The target was a bacterial C_GCAxxG_C_C family protein.

Target sequence: MSRVSQAVELFQQDCACSQAILATYGETLGLDRNRALRLATGFAGGMRMGETCGAVTGALMVLGLRHGGDHSGTRRGRDAVYAAVQQFTSRFQQRNGSVICKDLLGCDISTPEGMQTARQQNLFKTKCTRMVQDAAEILEDMAPGLPPRHD

Starting nanobody binder, numbered sequentially: QVKLEESGGGSVQAGGSLRLSCAASGHLSDVLGMGWFRQVPGKEREGVARIGRFMGITWYADSVRDRFTISQDNAKNTVYLQMNSLKLEDTAIYYCTLKRLKRSRDISFERVWGQGTQVTVSS

Backbone model:
């Protein structure tokens, strides 16, 4: 099973978007899956505010683990993480039009009304599943050792 | 260790209502969601409803959609199943269940089951 498929399965098995991404990709970077679930909890539902999508914030935590390791205290290490974050968010926004949960869904799931709308319109199964898949695919495309794109 | 304590089962006439409760206790940090299965003697257990712990995403079997409502109180680690417009075919043993991520290198899941509570619907 690909890591993209594993992330989607975790979401379908009731992980939050942030948890699905961090638990899948963080494990290969030394982050225990149970700790990944705990760490990512607060980012679910757009940080509980309908703001930045959990699939995006989960991916940003993965990028910190990938690029921040041995060089996290240096300017070059921080610049590498920041550049990866900007590349990721740009690609995610190109695919989806936004990084903000309530923009992506068209409703604010931090409110009871928005949650009801998302359930009635099946937005978790359709849109949120797509967001997890897109975040995972972008992380795969950005993995170390992948040749730079020239186009 | 995780324990599930079920309540609310019993007998009711067709068209009536019951509310099941299930409280989880113990080590809950890796629990993903809770829900209900039911079993008619001699048949396989079938899923009835579930709710995700973190996102509150719900799922219902087609046979109970619009009649049953699952909800949760995360402060009490409790899920509820409101069963309305009960039919004879809803007679079964109802099992509370939770799903947790196993502590392993591979992505795998396990279920913990309650003892079951009888729901009997009569005409």
């Amino acid at each position: 099973m690909s890591r993209v498929s594993q992330a989607v399965e975790l979401f379908q098995q009731d992980c939050a978007c942030s948890q699905a991404i961090l638990a899948t990709y963080g494990e290969t970077l030394g982050l225990d899956r149970n700790r990944a679930l705990r760490l990512a909890t607060g980012f679910a539902g757009g940080m509980r505010m309908g703001e930045t999508c959990g699939a995006v914030t989960g991916a940003l935590m993965v990028l910190g683990l990938r690029h921040g390791g041995d060089h996290s205290g240096t300017r070059r290490g921080r610049d590498a993480v920041y550049a990866a974050v900007q590349q990721f968010t740009s690609r995610f926004q190109q695919r989806n039009g936004s990084v903000i949960c309530k923009d992506l869904l068209g409703c604010d799931i931090s409110t009871p009304e928005g949650m009801q709308t998302a359930r009635q319109q099946n937005l978790f199964k359709t849109k949120c599943t797509r967001m997890v898949q897109d975040a995972a695919e972008i992380l795969e495309d950005m993995a170390p050792g992948l040749p730079p794109r020239h186009d | 260790q995780v324990k599930l304590e079920e309540s609310g089962g019993g007998s009711v006439q067709a068209g009536g209502s019951l509310r099941l409760s299930c409280a989880a206790s113990g080590h809950l940090s890796d629990v993903l969601g809770m829900g209900w299965f039911r079993q008619v003697p001699g048949k396989e257990r079938e899923g009835v409803a579930r709710i995700g712990r973190f996102m509150g995403i719900t799922w219902y079997a087609d046979s109970v959609r619009d009649r049953f409502t699952i909800s949760q109180d995360n402060a009490k680690n409790t899920v509820y199943l409101q069963m309305n417009s009960l039919k004879l075919e809803d007679t079964a043993i109802y099992y509370c269940t939770l799903k947790r991520l196993k502590r392993s290198r591979d992505i795998s899941f396990e279920r913990v089951w309650g003892q079951g509570t009888q729901v009997t619907v009569s005409s």

Every structure, gain, loss and unchanged result below was estimated by computation rather than measured.

## Mutant 1

The binder received threonine in place of Asp30, valine in place of Phe54 and tyrosine in place of Glu110, giving a predicted gain and a new reference. Thr30 packed against target Asn34, which aspartate had only grazed. Val54 kept target Thr41 and exchanged Gln19 for Ala16, while position 110 still lacked a steady partner. No mutation could be credited individually.

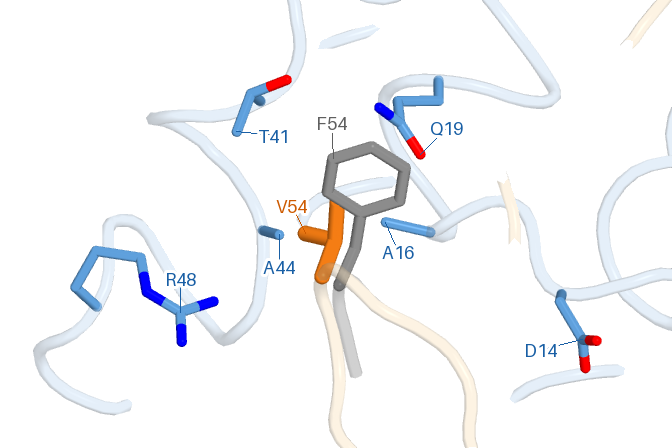
Valine (orange) in place of Phe54 (gray), with target Ala16, Gln19 and Thr41 (blue). Only one of the repeated predictions is pictured each time, with dashes for its possible hydrogen bonds; the text follows the consensus of the predictions, so the two can differ.

## Mutant 2

With phenylalanine in place of Met55 and serine in place of Lys99, computed binding went down sharply. Methionine had fitted against target Ala16, Ala44 and Gly45, while lysine hydrogen-bonded to target Gln13 and formed a salt bridge with Asp14. The mutant could not be placed reliably, but serine could not supply that bridge.

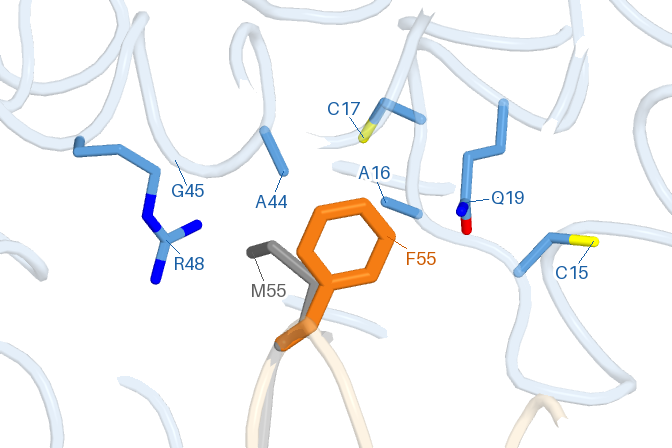
Phenylalanine in place of Met55, overlaid on the reference pose, with target Ala16, Ala44 and Gly45.

## Mutant 3

Phenylalanine in place of Thr30 ranked lower. The ring still met target Asn34, but binder Leu32 and Leu101 both lost target Leu37, suggesting that its bulk disturbed nearby hydrophobic packing.

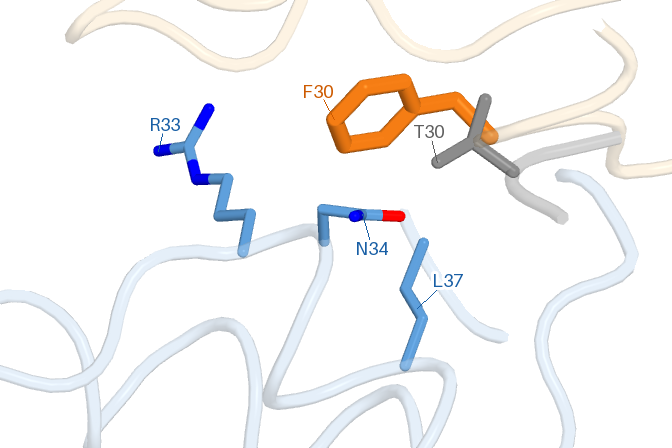
Phenylalanine in place of Thr30, with target Asn34 and Leu37.

## Mutant 4

Lysine in place of Thr58 and glutamine in place of Arg105 produced a large predicted loss. Threonine had only brushed target Arg119, whereas lysine pressed a like charge against it. Position 105 kept its backbone hydrogen bond to target Arg33, making repulsion at 58 the likelier cause.

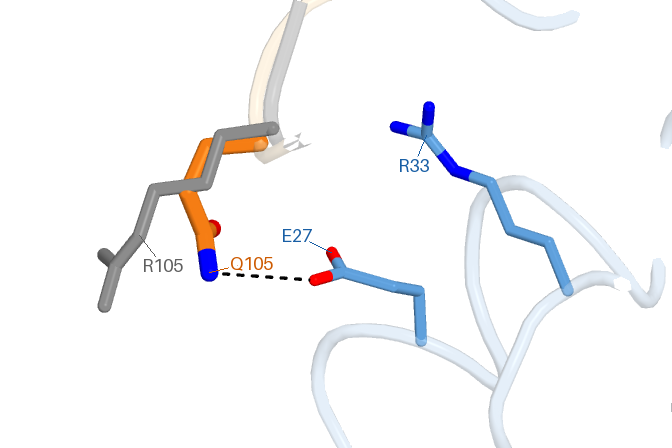
Glutamine in place of Arg105, with target Glu27 and Arg33.

## Mutant 5

Phenylalanine in place of Leu32, with isoleucine in place of Leu101, was strongly disfavored by the calculation. Position 32 kept target Cys15 but traded Leu37 for polar Gln13 and Asp14, and position 101 lost target Leu10. The leucines probably matched this hydrophobic surface better.

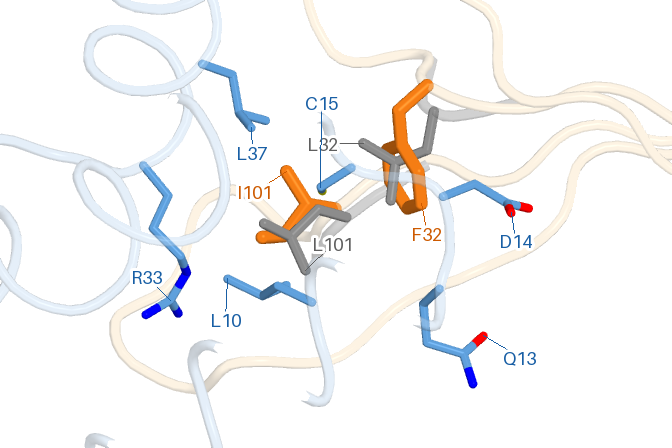
Phenylalanine in place of Leu32 and isoleucine in place of Leu101, with target Leu10, Cys15 and Leu37.

## Mutant 6

Carrying histidine in place of Arg50, glutamine in place of Val54 and phenylalanine in place of Met55, this mutant was expected to be a much weaker binder. No dependable complex emerged. The mutations plausibly disrupted both arginine's salt bridge to target Asp14 and the nonpolar packing around target Ala16.

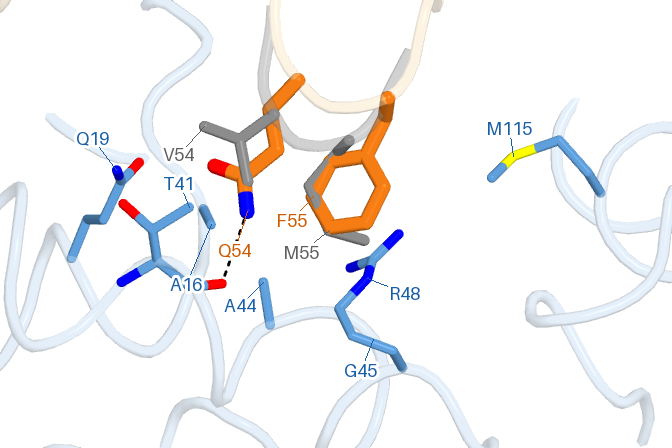
Phenylalanine in place of Met55 and glutamine in place of Val54, with target Ala16, Thr41 and Ala44.

## Mutant 7

Histidine in place of Thr30, isoleucine in place of Leu101 and lysine in place of Ser104 together ranked lower. His30 added a hydrogen bond to target Asn34, and position 104 kept its backbone bond to target Arg33. However, Ile101 lost target Leu10 and Leu37, which may have outweighed the new bond.

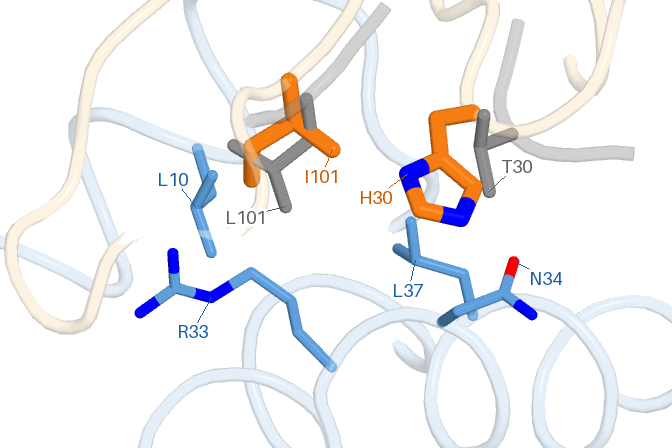
Isoleucine in place of Leu101 and histidine in place of Thr30, with target Leu10, Asn34 and Leu37.

## Mutant 8

Asparagine in place of Gly33 left computed binding essentially unchanged and was not kept. It packed against and hydrogen-bonded to target Asp14, which glycine had scarcely reached. Binder Lys99 lost its salt bridge to that same aspartate, and packing shifted elsewhere, so the changes apparently cancelled.

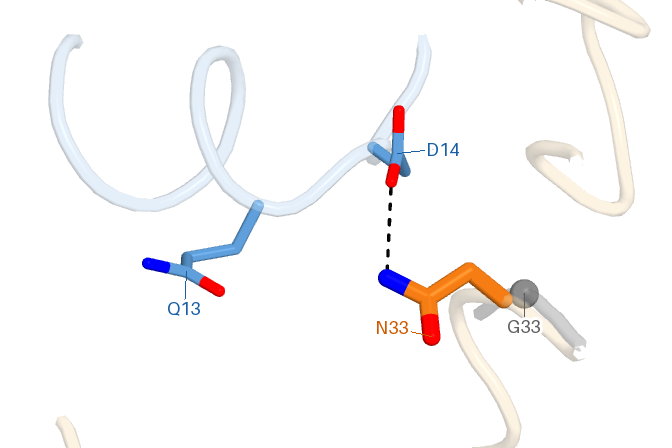
Asparagine in place of Gly33, with target Gln13 and Asp14.

## Mutant 9

Leucine in place of Ile57 brought a predicted loss. Isoleucine had touched target Phe11 and Phe124; leucine retained only Phe124. Although binder Met55 also gained that ring, branching nearer the backbone seemed to fit the aromatic pair better.

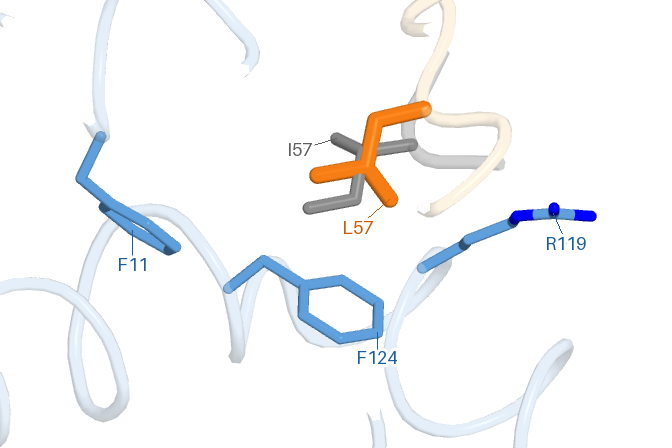
Leucine in place of Ile57, with target Phe11 and Phe124.

## Mutant 10

With isoleucine in place of Val54 and glutamate in place of Ser104, computed binding went down. Both positions kept their partners, so their own contacts offered no explanation. Elsewhere, the losses included binder Leu32's contact with target Leu37 and binder Lys99's salt bridge.

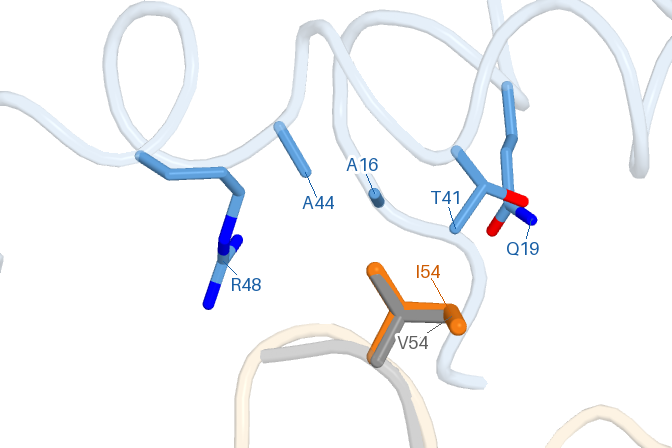
Isoleucine in place of Val54, with target Ala16 and Thr41.

## Mutant 11

Serine in place of Gly33 ranked higher and became the reference. Like asparagine, it packed against and hydrogen-bonded to target Asp14, but binder Lys99 kept its salt bridge, and binder Arg50 gained packing there. The small hydroxyl side chain apparently joined this polar cluster without crowding it.

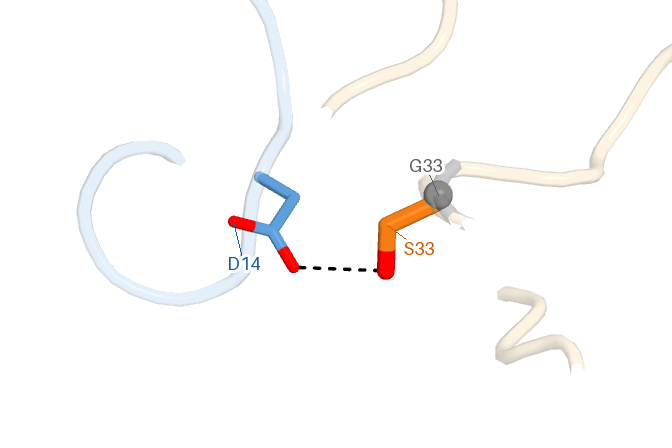
Serine in place of Gly33, with target Asp14.

## Mutant 12

Glycine in place of Val54 and histidine in place of Arg105 ranked far lower. Gly54 made a backbone hydrogen bond to target Arg48, and His105 bonded to target Glu27 and Arg33. Valine's packing against target Ala16 and Thr41 vanished, however, and this, with glycine's flexibility, may have mattered more.

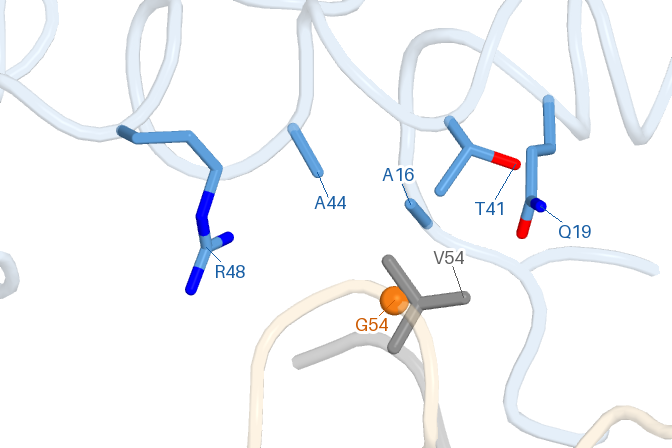
Glycine in place of Val54, with target Ala16, Thr41 and Arg48.

## Mutant 13

Phenylalanine in place of Ser29, arginine in place of Met55 and leucine in place of Arg100 gave a large predicted loss and no trustworthy structure. Ser29 had rested against target Arg38, and Arg100 had lacked a steady partner. Putting charge into methionine's nonpolar site was a plausible but unisolated cause.

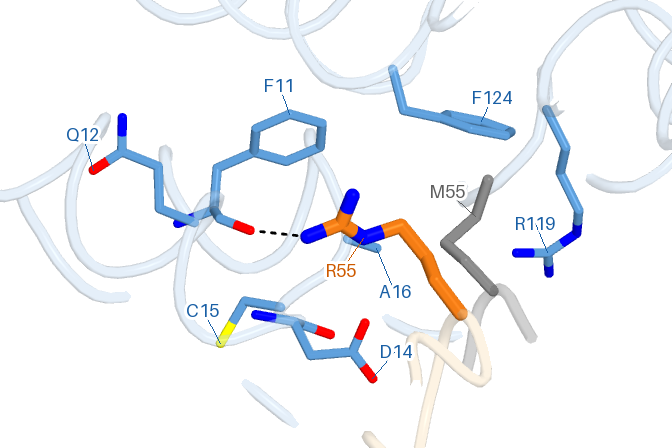
Arginine in place of Met55, with target Phe11, Ala16 and Phe124.

## Mutant 14

With glutamate in place of Ser29 and proline in place of Arg103, computed binding went up, and both entered the reference. Glu29 touched target Arg38 less than serine had, despite their opposite charges. Pro103 grazed target Glu27 and Arg33, whereas arginine had made no lasting contact. New backbone hydrogen bonds joined binder Val54 to target Arg48 and binder Lys102 to target Arg33, the latter perhaps because proline stiffened the CDR3 loop.

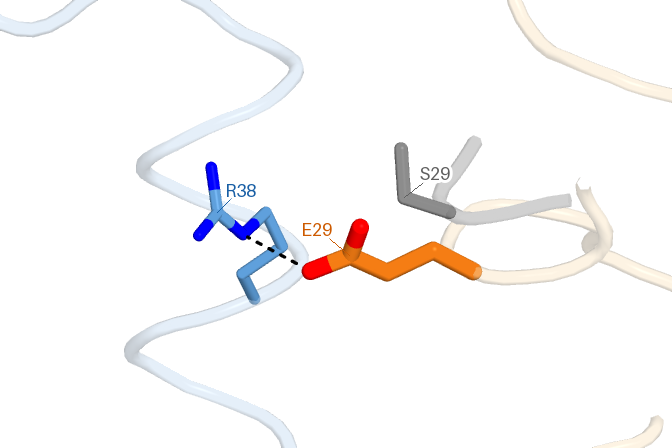
Glutamate in place of Ser29, with target Arg38.

## Mutant 15

Phenylalanine in place of Leu32 and glutamate in place of Ser33 were heavily disfavored by the calculation, and the binding geometry was uncertain. Leucine had contacted target Asp14, Cys15 and Leu37, and serine had bonded to that aspartate. A bulky ring and a repelling carboxylate could each have hurt.

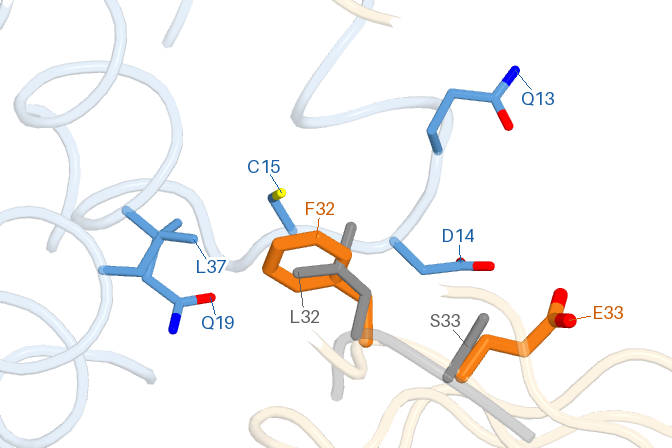
Phenylalanine in place of Leu32 and glutamate in place of Ser33, with target Asp14, Cys15 and Leu37.

## Mutant 16

Glycine in place of Arg50, isoleucine in place of Val54 and tyrosine in place of Phe109 were expected to make a far weaker binder. Its contacts could not be established. Val54 had packed against target Ala16 and Thr41, and Phe109 against target Gln13, but removing arginine's salt bridge to target Asp14 seemed the most drastic change.

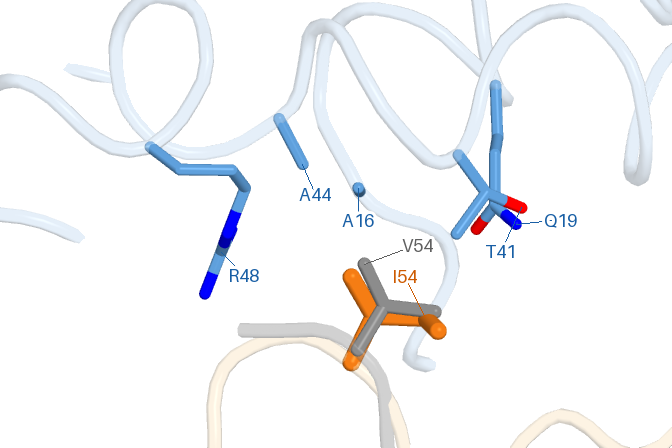
Isoleucine in place of Val54, with target Ala16, Thr41 and Arg48.

## What the predictions favored

Mutant 14 was the best design, ranking far higher than the start. It had accumulated Glu29, Thr30, Ser33, Val54, Pro103 and Tyr110.

Final sequence: QVKLEESGGGSVQAGGSLRLSCAASGHLETVLSMGWFRQVPGKEREGVARIGRVMGITWYADSVRDRFTISQDNAKNTVYLQMNSLKLEDTAIYYCTLKRLKPSRDISFYRVWGQGTQVTVSS

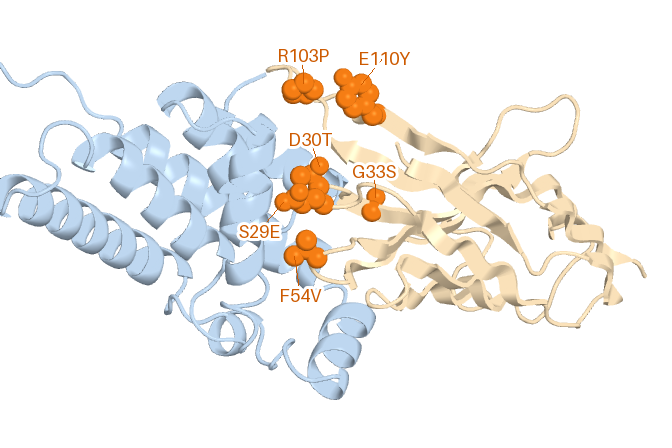
The final complex, with the target pale blue, the binder pale orange and the mutated side chains as orange spheres.

The predictions favored surrounding target Asp14 with two positive binder side chains, Arg50 and Lys99, and a small hydrogen-bond donor, Ser33. Serine was the only mutation to give a predicted gain on its own.

Around this cluster they favored closely fitted aliphatic side chains: binder Leu32 and Leu101 against target Leu37, binder Val54 and Met55 around target Ala16, and binder Ile57 against target Phe11 and Phe124. Compact binder Thr30 suited target Asn34, while binder Ile107 and Phe109 covered the target helix from Gln6 to Gln13. CDR3 held target Arg33 through backbone hydrogen bonds that survived several side-chain changes.

The calculations disfavored phenylalanine at binder position 30 and leucine at 57. Less certainly, because the mutations came in combinations, they argued against rings at 32 or 55, isoleucine at 101, glycine at 54, removing the charge at 50 or 99, and placing like charges beside target Asp14 or Arg119. Extra hydrogen bonds brought no predicted gain when the central packing or a salt bridge was lost alongside them.